Mutating a minibinder against a bacterial Hpt domain

The starting design was a 92-residue helical minibinder that laid its first two helices against a bacterial Hpt domain-containing protein.

Target: MAFGYQHPSTDGRWILSEVGMRDEHDSDGGPILSSFRDDPEMTELIDYFVKALPERIAALEEAWQAADVASLKRIAHQLKGSAVGFGFEAIGQAACELEAPLAEAPVGEDVVSGIEAQFRRLVDLCSRAAMDAS

Starting binder: MSEEARELLEKYVEAKLRIIEREELKDSKKSEKKIKKDIDKRLEELKKQLRYVLDDIFEEEVDEEEFLRLYNKVRGREIERLLRRLRRRRRR

In silico complex, binder last:
Amino acid sequence: MAFGYQHPSTDGRWILSEVGMRDEHDSDGGPILSSFRDDPEMTELIDYFVKALPERIAALEEAWQAADVASLKRIAHQLKGSAVGFGFEAIGQAACELEAPLAEAPVGEDVVSGIEAQFRRLVDLCSRAAMDAS
Amino acid sequence: MSEEARELLEKYVEAKLRIIEREELKDSKKSEKKIKKDIDKRLEELKKQLRYVLDDIFEEEVDEEEFLRLYNKVRGREIERLLRRLRRRRRR
């Protein structure tokens, strides 16, 4: 099959990227906040998501070290949808960008060596997610 | 489905409905029928989001038929509560 880096898929994988492109996406290392941060109904839910992210990061790191493509793809797929739902569009976009090459990789190919930037971007954004700037 | 997953489903749907209600009530000219139609459309997208949330945070296989049954039950209950509030606000 085609390599995902240069031949983006047109299936539903890009829906989240259009939503998230207008928000904060610089990489200055500061905290990233939910787009629902000013909706008090979402406070407890955002907190729940943010507190679950360290486990997601650990799972991503473990899968990366093991070159476990199936686990990397599964975790990226889940974060792609869930992060947007909790208002973290940049995380959703990064998850989409990691998932795409994993989904398009030929069986038996070493896709992991070509996606390190996508992996580290996703981990970086997840590590910066916060309830507030402090 | 676990108790924690069920609680998340209910809290998430309730929170999103309150946000949707606030946004839809900004336009006081909309009829009740139009409001319900617009909310129904937004709730179909919410269903997709909720499935991802459950799969991600709980890391469990959620039976599709059970998920849909519970989602539709919660959706129906919360929409009815919303419509009752809208009718009370519009009565003298």

Every structure and binding outcome here was computed, not measured.

On binder helix 1, K11 and R22 formed salt bridges with an acidic stretch of the target (D39, E41 and E44), while Y12 and K16 hydrogen-bonded to the backbone of target G85. Helix 2 set V53 and I57 against the target's aromatic patch (Y48, F49 and F86) and paired D56 and E59 with target R56. Each trial mutated the running best, initially this design, and was compared with it.

Trial 1 was K11Y/Y52Q/D55S. Binder K11 had paired with target E44, Y52 had rested on target H77 and G81, and D55 had grazed target Q78. Predicted binding strength was far lower than for the running best. The variant could not be placed reliably, so there were no new contacts to inspect. Losing a salt bridge and an aromatic contact together may have been too costly.

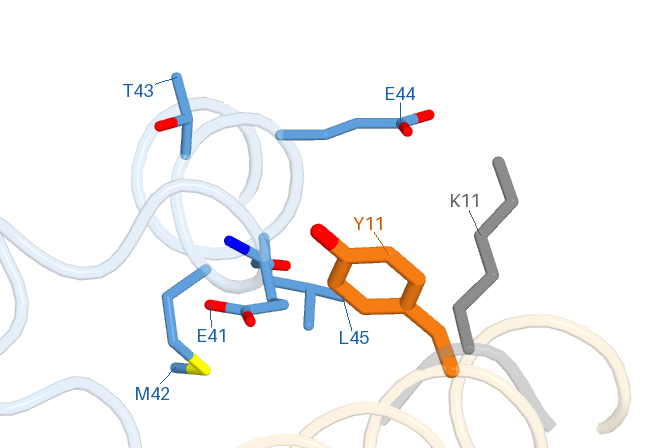
K11Y overlaid on the earlier pose near target E41, E44 and L45, with the old side chain gray, the new one orange and target residues blue. Each close-up shows one of several predicted models, with close polar atoms joined by dashes; a bond that most other predictions lack is treated as absent in the text.

Trial 2, A15K/I19N, changed an alanine lying against target E41 and an isoleucine covering target D39 and M42. Against the running best, its modelled binding was judged much worse. No dependable pose emerged. Lysine might seem suited to an acidic surface, but it may not have fitted where alanine sat, and asparagine would cover methionine poorly.

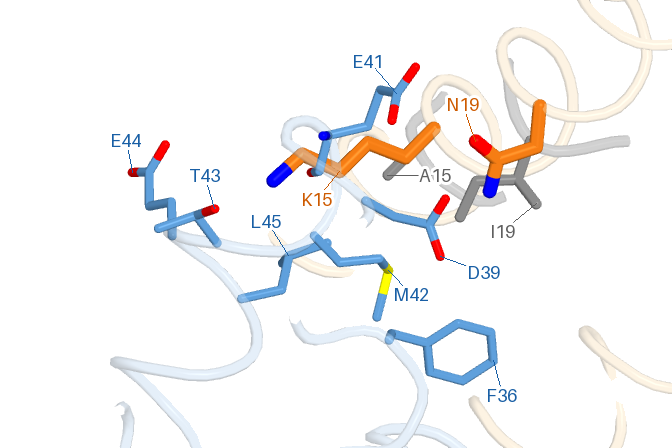
A15K/I19N overlaid on the earlier pose beside target D39, E41 and M42.

Trial 3 was K11Y/A15H/K16L. The original residues had touched target E44, E41 and M42 respectively, with K16 also bonding to the target's G85 backbone. Predicted engagement of the target waned sharply, leaving the binder's position uncertain. Removing two positive charges facing an acidic region was a plausible cause, though crowding by histidine could have contributed.

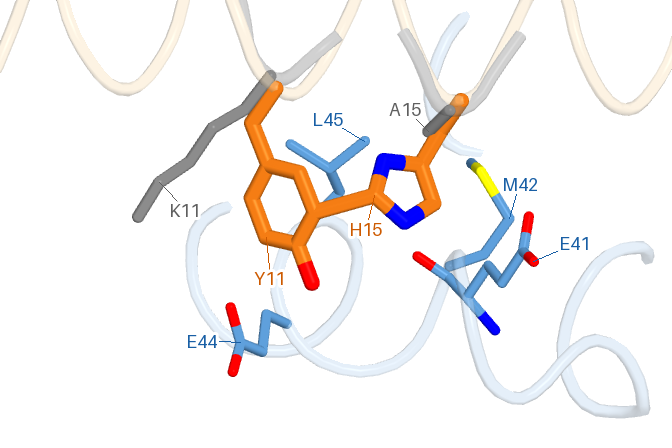
K11Y and A15H with target E41, M42, E44 and L45.

In trial 4, L8E/Y12F/R18Y, binder L8 had brushed target L45 and R18 had leaned on target E41. Y12 had contacted target L45, G85 and F86. The computed consequence was that binding worsened greatly, with no convincing docked arrangement. Phenylalanine lacks the hydroxyl for tyrosine's hydrogen bond to G85, but that loss could not be separated from the other changes.

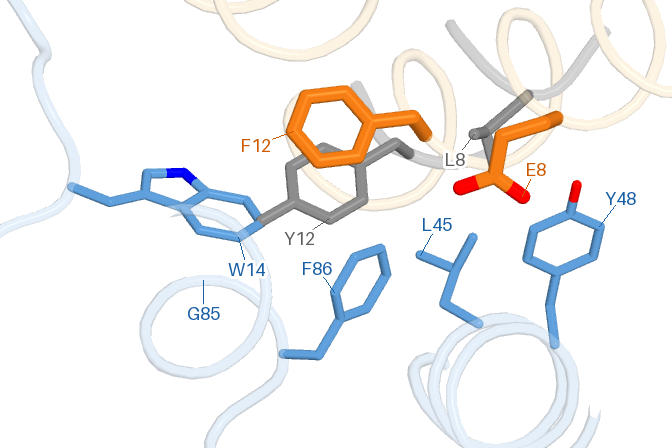
Y12F and L8E near target L45, Y48, G85 and F86.

Trial 5 made the single mutation I57F, where isoleucine had sat against target Y48 and F49. Once it was introduced, the design was predicted to bind more tightly. Phenylalanine kept both contacts and added target A52 and F86, although binder E59 lost its salt bridge to target R56. Reaching across the hydrophobic patch to F86 probably outweighed that loss. I57F was carried forward.

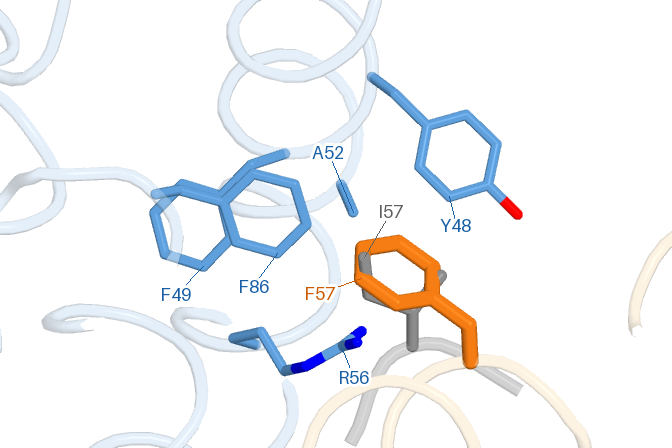
I57F among target Y48, F49, A52 and F86.

Trial 6, F57L, replaced the new ring spanning target Y48, F49, A52 and F86. Predicted binding strength seemed about level with the running best. Leucine held Y48 and F86, and binder E59 regained its bridge to target R56, perhaps offsetting the reduced packing. F57 stayed.

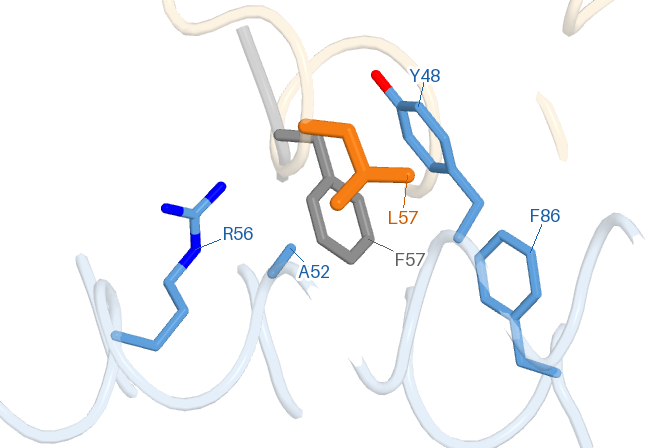
F57L near target Y48, A52, R56 and F86, with the old binder overlaid on the new pose.

Trial 7 was E59G, at a loop residue that no longer had a lasting target contact. Compared with the running best, its computed binding was judged better, and it was kept. Glycine made no lasting contact either, so the contacts did not explain the gain. A more flexible loop, or less negative charge near an acidic target, might have helped.

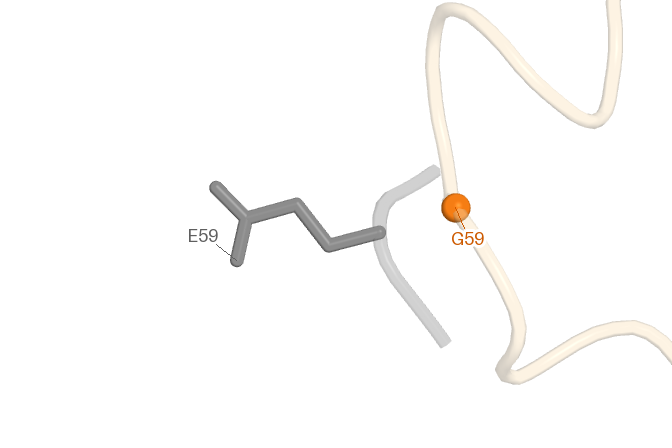
E59G with the old binder overlaid on the new pose and no target residue near enough to draw.

Trial 8, D56G, removed a side chain that had salt-bridged target R56, hydrogen-bonded to target S82 and touched target Q78. Modelled engagement waned. Glycine offered only a backbone hydrogen bond to R56, and binder K16 lost its bond to target G85. Some new packing elsewhere apparently could not replace aspartate's polar interactions.

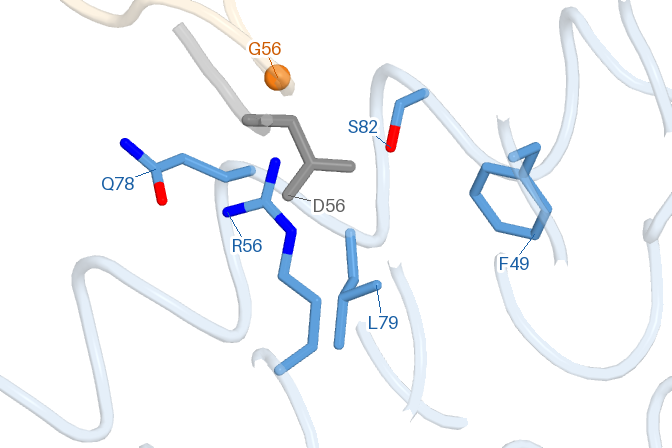
D56G beside target R56, Q78 and S82.

Trial 9 was R42Y/R75K, in binder helices 2 and 3, where neither arginine had consistently touched the target. In the prediction, binding improved, and both mutations joined the running best. Neither replacement made a steady contact, which left the cause, and each mutation's share, unexplained.

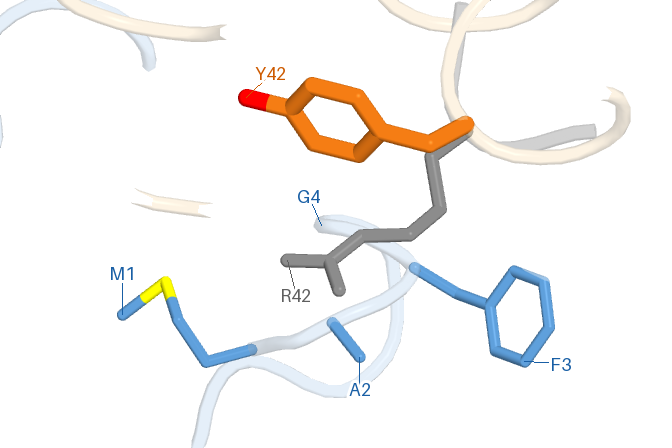
R42Y near target M1, A2, F3 and G4.

Trial 10 was I19N/R22H/E23V. Binder I19 had nestled among target F36, D39, E41 and M42, R22 had bridged to D39 and E41, and E23 had no regular partner. With these mutations, the design became a far weaker binder in the model and had no trustworthy pose. Losing a hydrophobic contact along with the neighboring charge pairs likely undid this end of the interface.

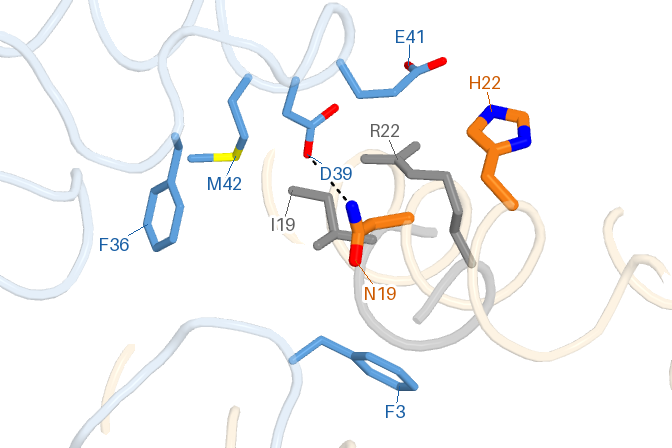
I19N and R22H with target F36, D39, E41 and M42.

In trial 11, K16M/V53T, the lysine had touched target M42 and bonded to the G85 backbone, while the valine had rested on target S82 and F86. Expected binding strength fell far below that of the running best. Methionine lay against target F36 and M42 without the hydrogen bond, and threonine kept only F86. The binder shifted, and its D56 lost the bridge to target R56. Either removing a donor or adding polarity at a snug site could have been responsible.

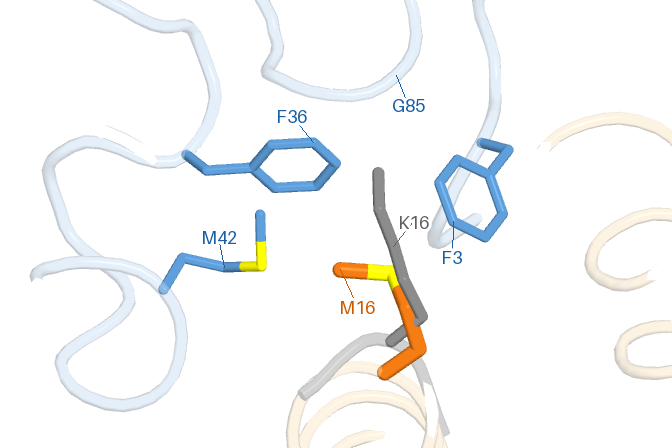
K16M near target F36, M42 and G85.

Trial 12 was I20M/I39V/E45I. Neither isoleucine had a persistent target contact, and E45 had only skimmed target Y5. Set against the running best, the variant was predicted to bind better, and all three mutations were retained. The pose moved, but none of the new side chains steadily touched the target, so any benefit was presumably indirect.

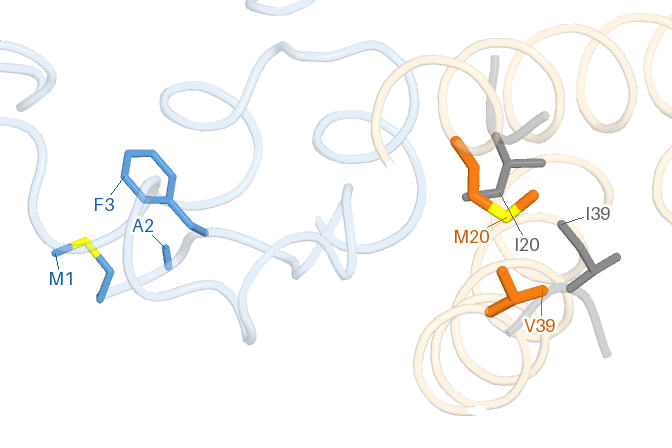
I20M and I39V with target M1, A2 and F3.

Trial 13 was E4A/F57Y/F58K. Binder E4 had hydrogen-bonded to target Y48, F58 had brushed the same ring, and F57 had covered the aromatic patch. Computed engagement weakened. In a shifted pose, alanine and lysine made no lasting contacts and tyrosine touched only Y48. Its hydroxyl may have suited the hydrophobic patch poorly, although the other mutations could also explain the decline.

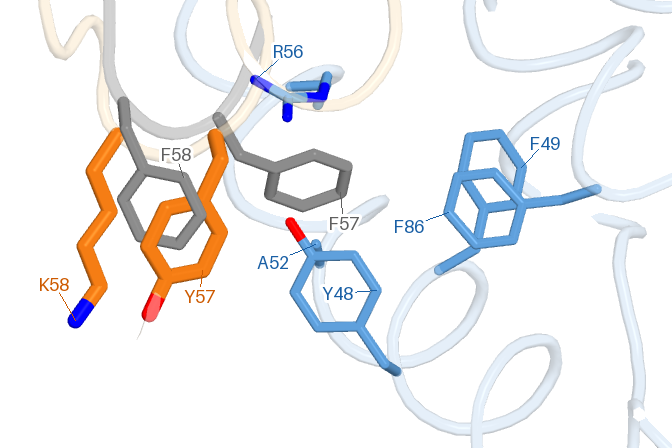
F57Y and F58K beside target Y48, F49, A52 and F86.

Trial 14, D38Y/V53Q, changed an aspartate just reaching target P8 and the valine on target S82 and F86. Here predicted binding worsened greatly. Tyrosine merely grazed target D11, while glutamine kept valine's partners and added a hydrogen bond to the S82 backbone. However, the binder moved, losing contacts from its E4, Y12 and I19. The longer side chain at 53 may have pried helix 1 out of position.

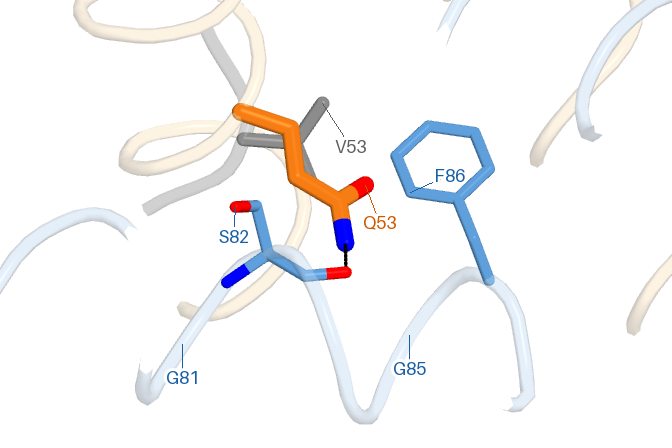
V53Q against target G81, S82, G85 and F86.

Trial 15 was Y12S/V53I/D56Y. Binder Y12 had engaged target G85 and F86, V53 had met target S82 and F86, and D56 had held target R56, Q78 and S82. The mutations made it a much weaker predicted binder. Isoleucine kept valine's partners, and the new tyrosine spread onto target F49, A52 and L79, but serine scarcely reached target L45. The broader packing apparently could not repay the loss of the Y12 ring and the D56 salt bridge.

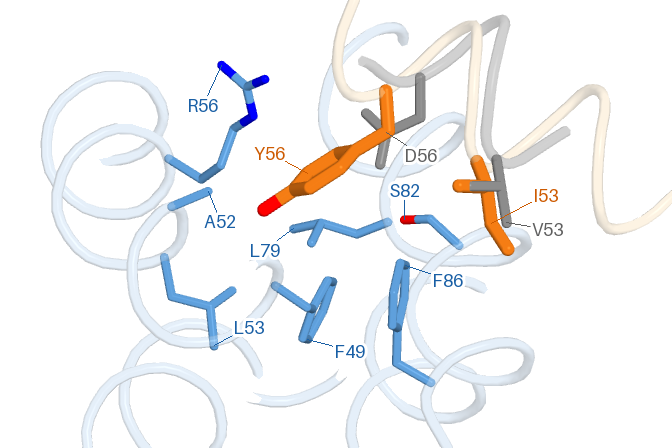
D56Y and V53I among target F49, R56, L79, S82 and F86.

Trial 16 applied F57L to the updated running best, whose phenylalanine still contacted target Y48, F49, A52 and F86. Modelled binding strength came out lower. Leucine again kept only Y48 and F86, and the pose shifted, bringing binder Y42 onto target W14. In trial 6, binder E59 had recovered a salt bridge, which G59 could not do. That may be why the same mutation fared differently.

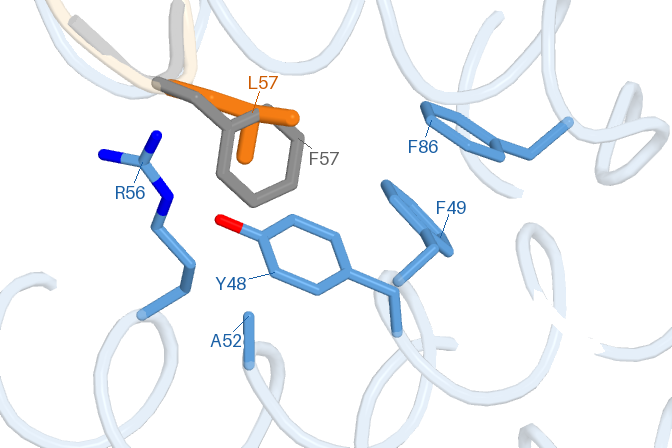
F57L with target Y48, F49, A52 and F86.

Trial 17, V53S, altered only the valine seated on target S82 and F86. Its predicted binding was judged far worse than the running best's. Serine made no steady contact, the binder shifted, and its neighbors Y52 and D56 lost their packing on target G81 and S82 respectively. This suggested that valine's compact, nonpolar shape helped seat that stretch of helix 2.

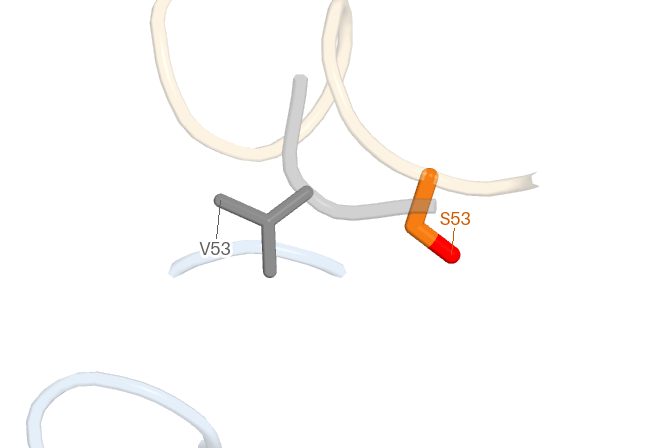
V53S with the old binder overlaid on the new pose and no target residue within drawing range.

In trial 18, I19Y/D56H, the isoleucine had contacted target F36, D39, E41 and M42, and the aspartate target R56, Q78 and S82. Engagement dropped steeply in the model. Tyrosine retained only F36 and histidine only Q78, and in the altered pose binder R22 lost its bridge to target E41. Excess bulk at 19 and the missing negative charge at 56 were both plausible causes.

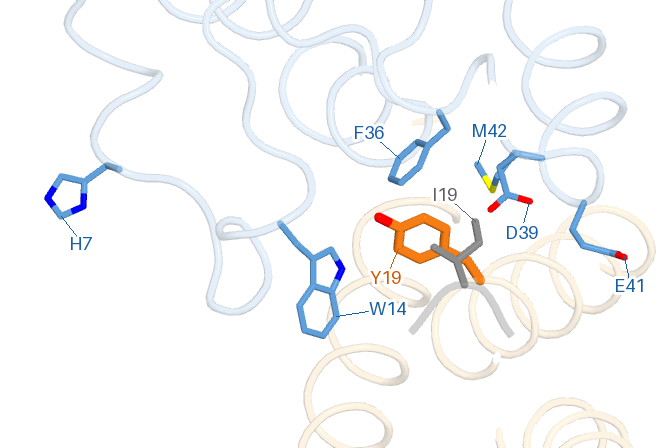
I19Y near target F36, D39, E41 and M42.

Trial 19 was L8E/E24D. Binder L8 had lain against target Y48, and E24 had lightly touched target P8. Computed binding worsened severely, and no reliable pose was found. A charge replacing leucine beside an aromatic ring seemed the likelier culprit, though L8E was never tested alone.

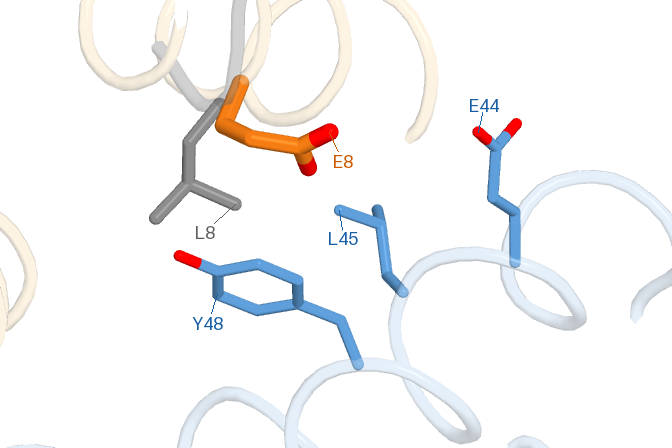
L8E overlaid on the earlier pose beside target E44, L45 and Y48.

The best design overall came from trial 12 and carried I20M/I39V/R42Y/E45I/I57F/E59G/R75K. It had a confidently modelled interface and was predicted to bind far better than the start.

Final binder: MSEEARELLEKYVEAKLRIMEREELKDSKKSEKKIKKDVDKYLEILKKQLRYVLDDFFGEEVDEEEFLRLYNKVKGREIERLLRRLRRRRRR

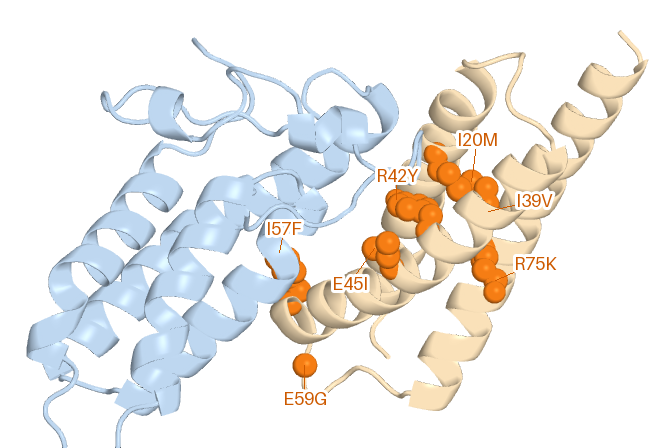
The whole final complex, with the target pale blue, the binder pale orange and side chains that differ from the start as orange spheres.

On binder helix 2, the predictions favored a compact nonpolar valine at 53 against target S82 and F86, an aspartate at 56 for target R56 and S82, and a phenylalanine at 57 spanning target Y48, F49, A52 and F86. Single mutations supported each of these. The other gains came at positions without steady target contacts and offered no clear chemical rule.

On helix 1, where mutations always came in groups, the evidence was less direct. The favored design set binder E4 and L8 against target Y48, used Y12 and K16 as hydrogen-bond donors to the target's G85 backbone, and met the target's acidic stretch with positive K11 and R22. It also kept a small A15 by target E41 and a hydrophobic I19 over target F36 and M42. The predictions argued against removing those charges and donors, putting polar residues at binder positions 8, 19 or 53, or trading the salt bridge at 56 for bulk, even when the larger side chain touched more of the target.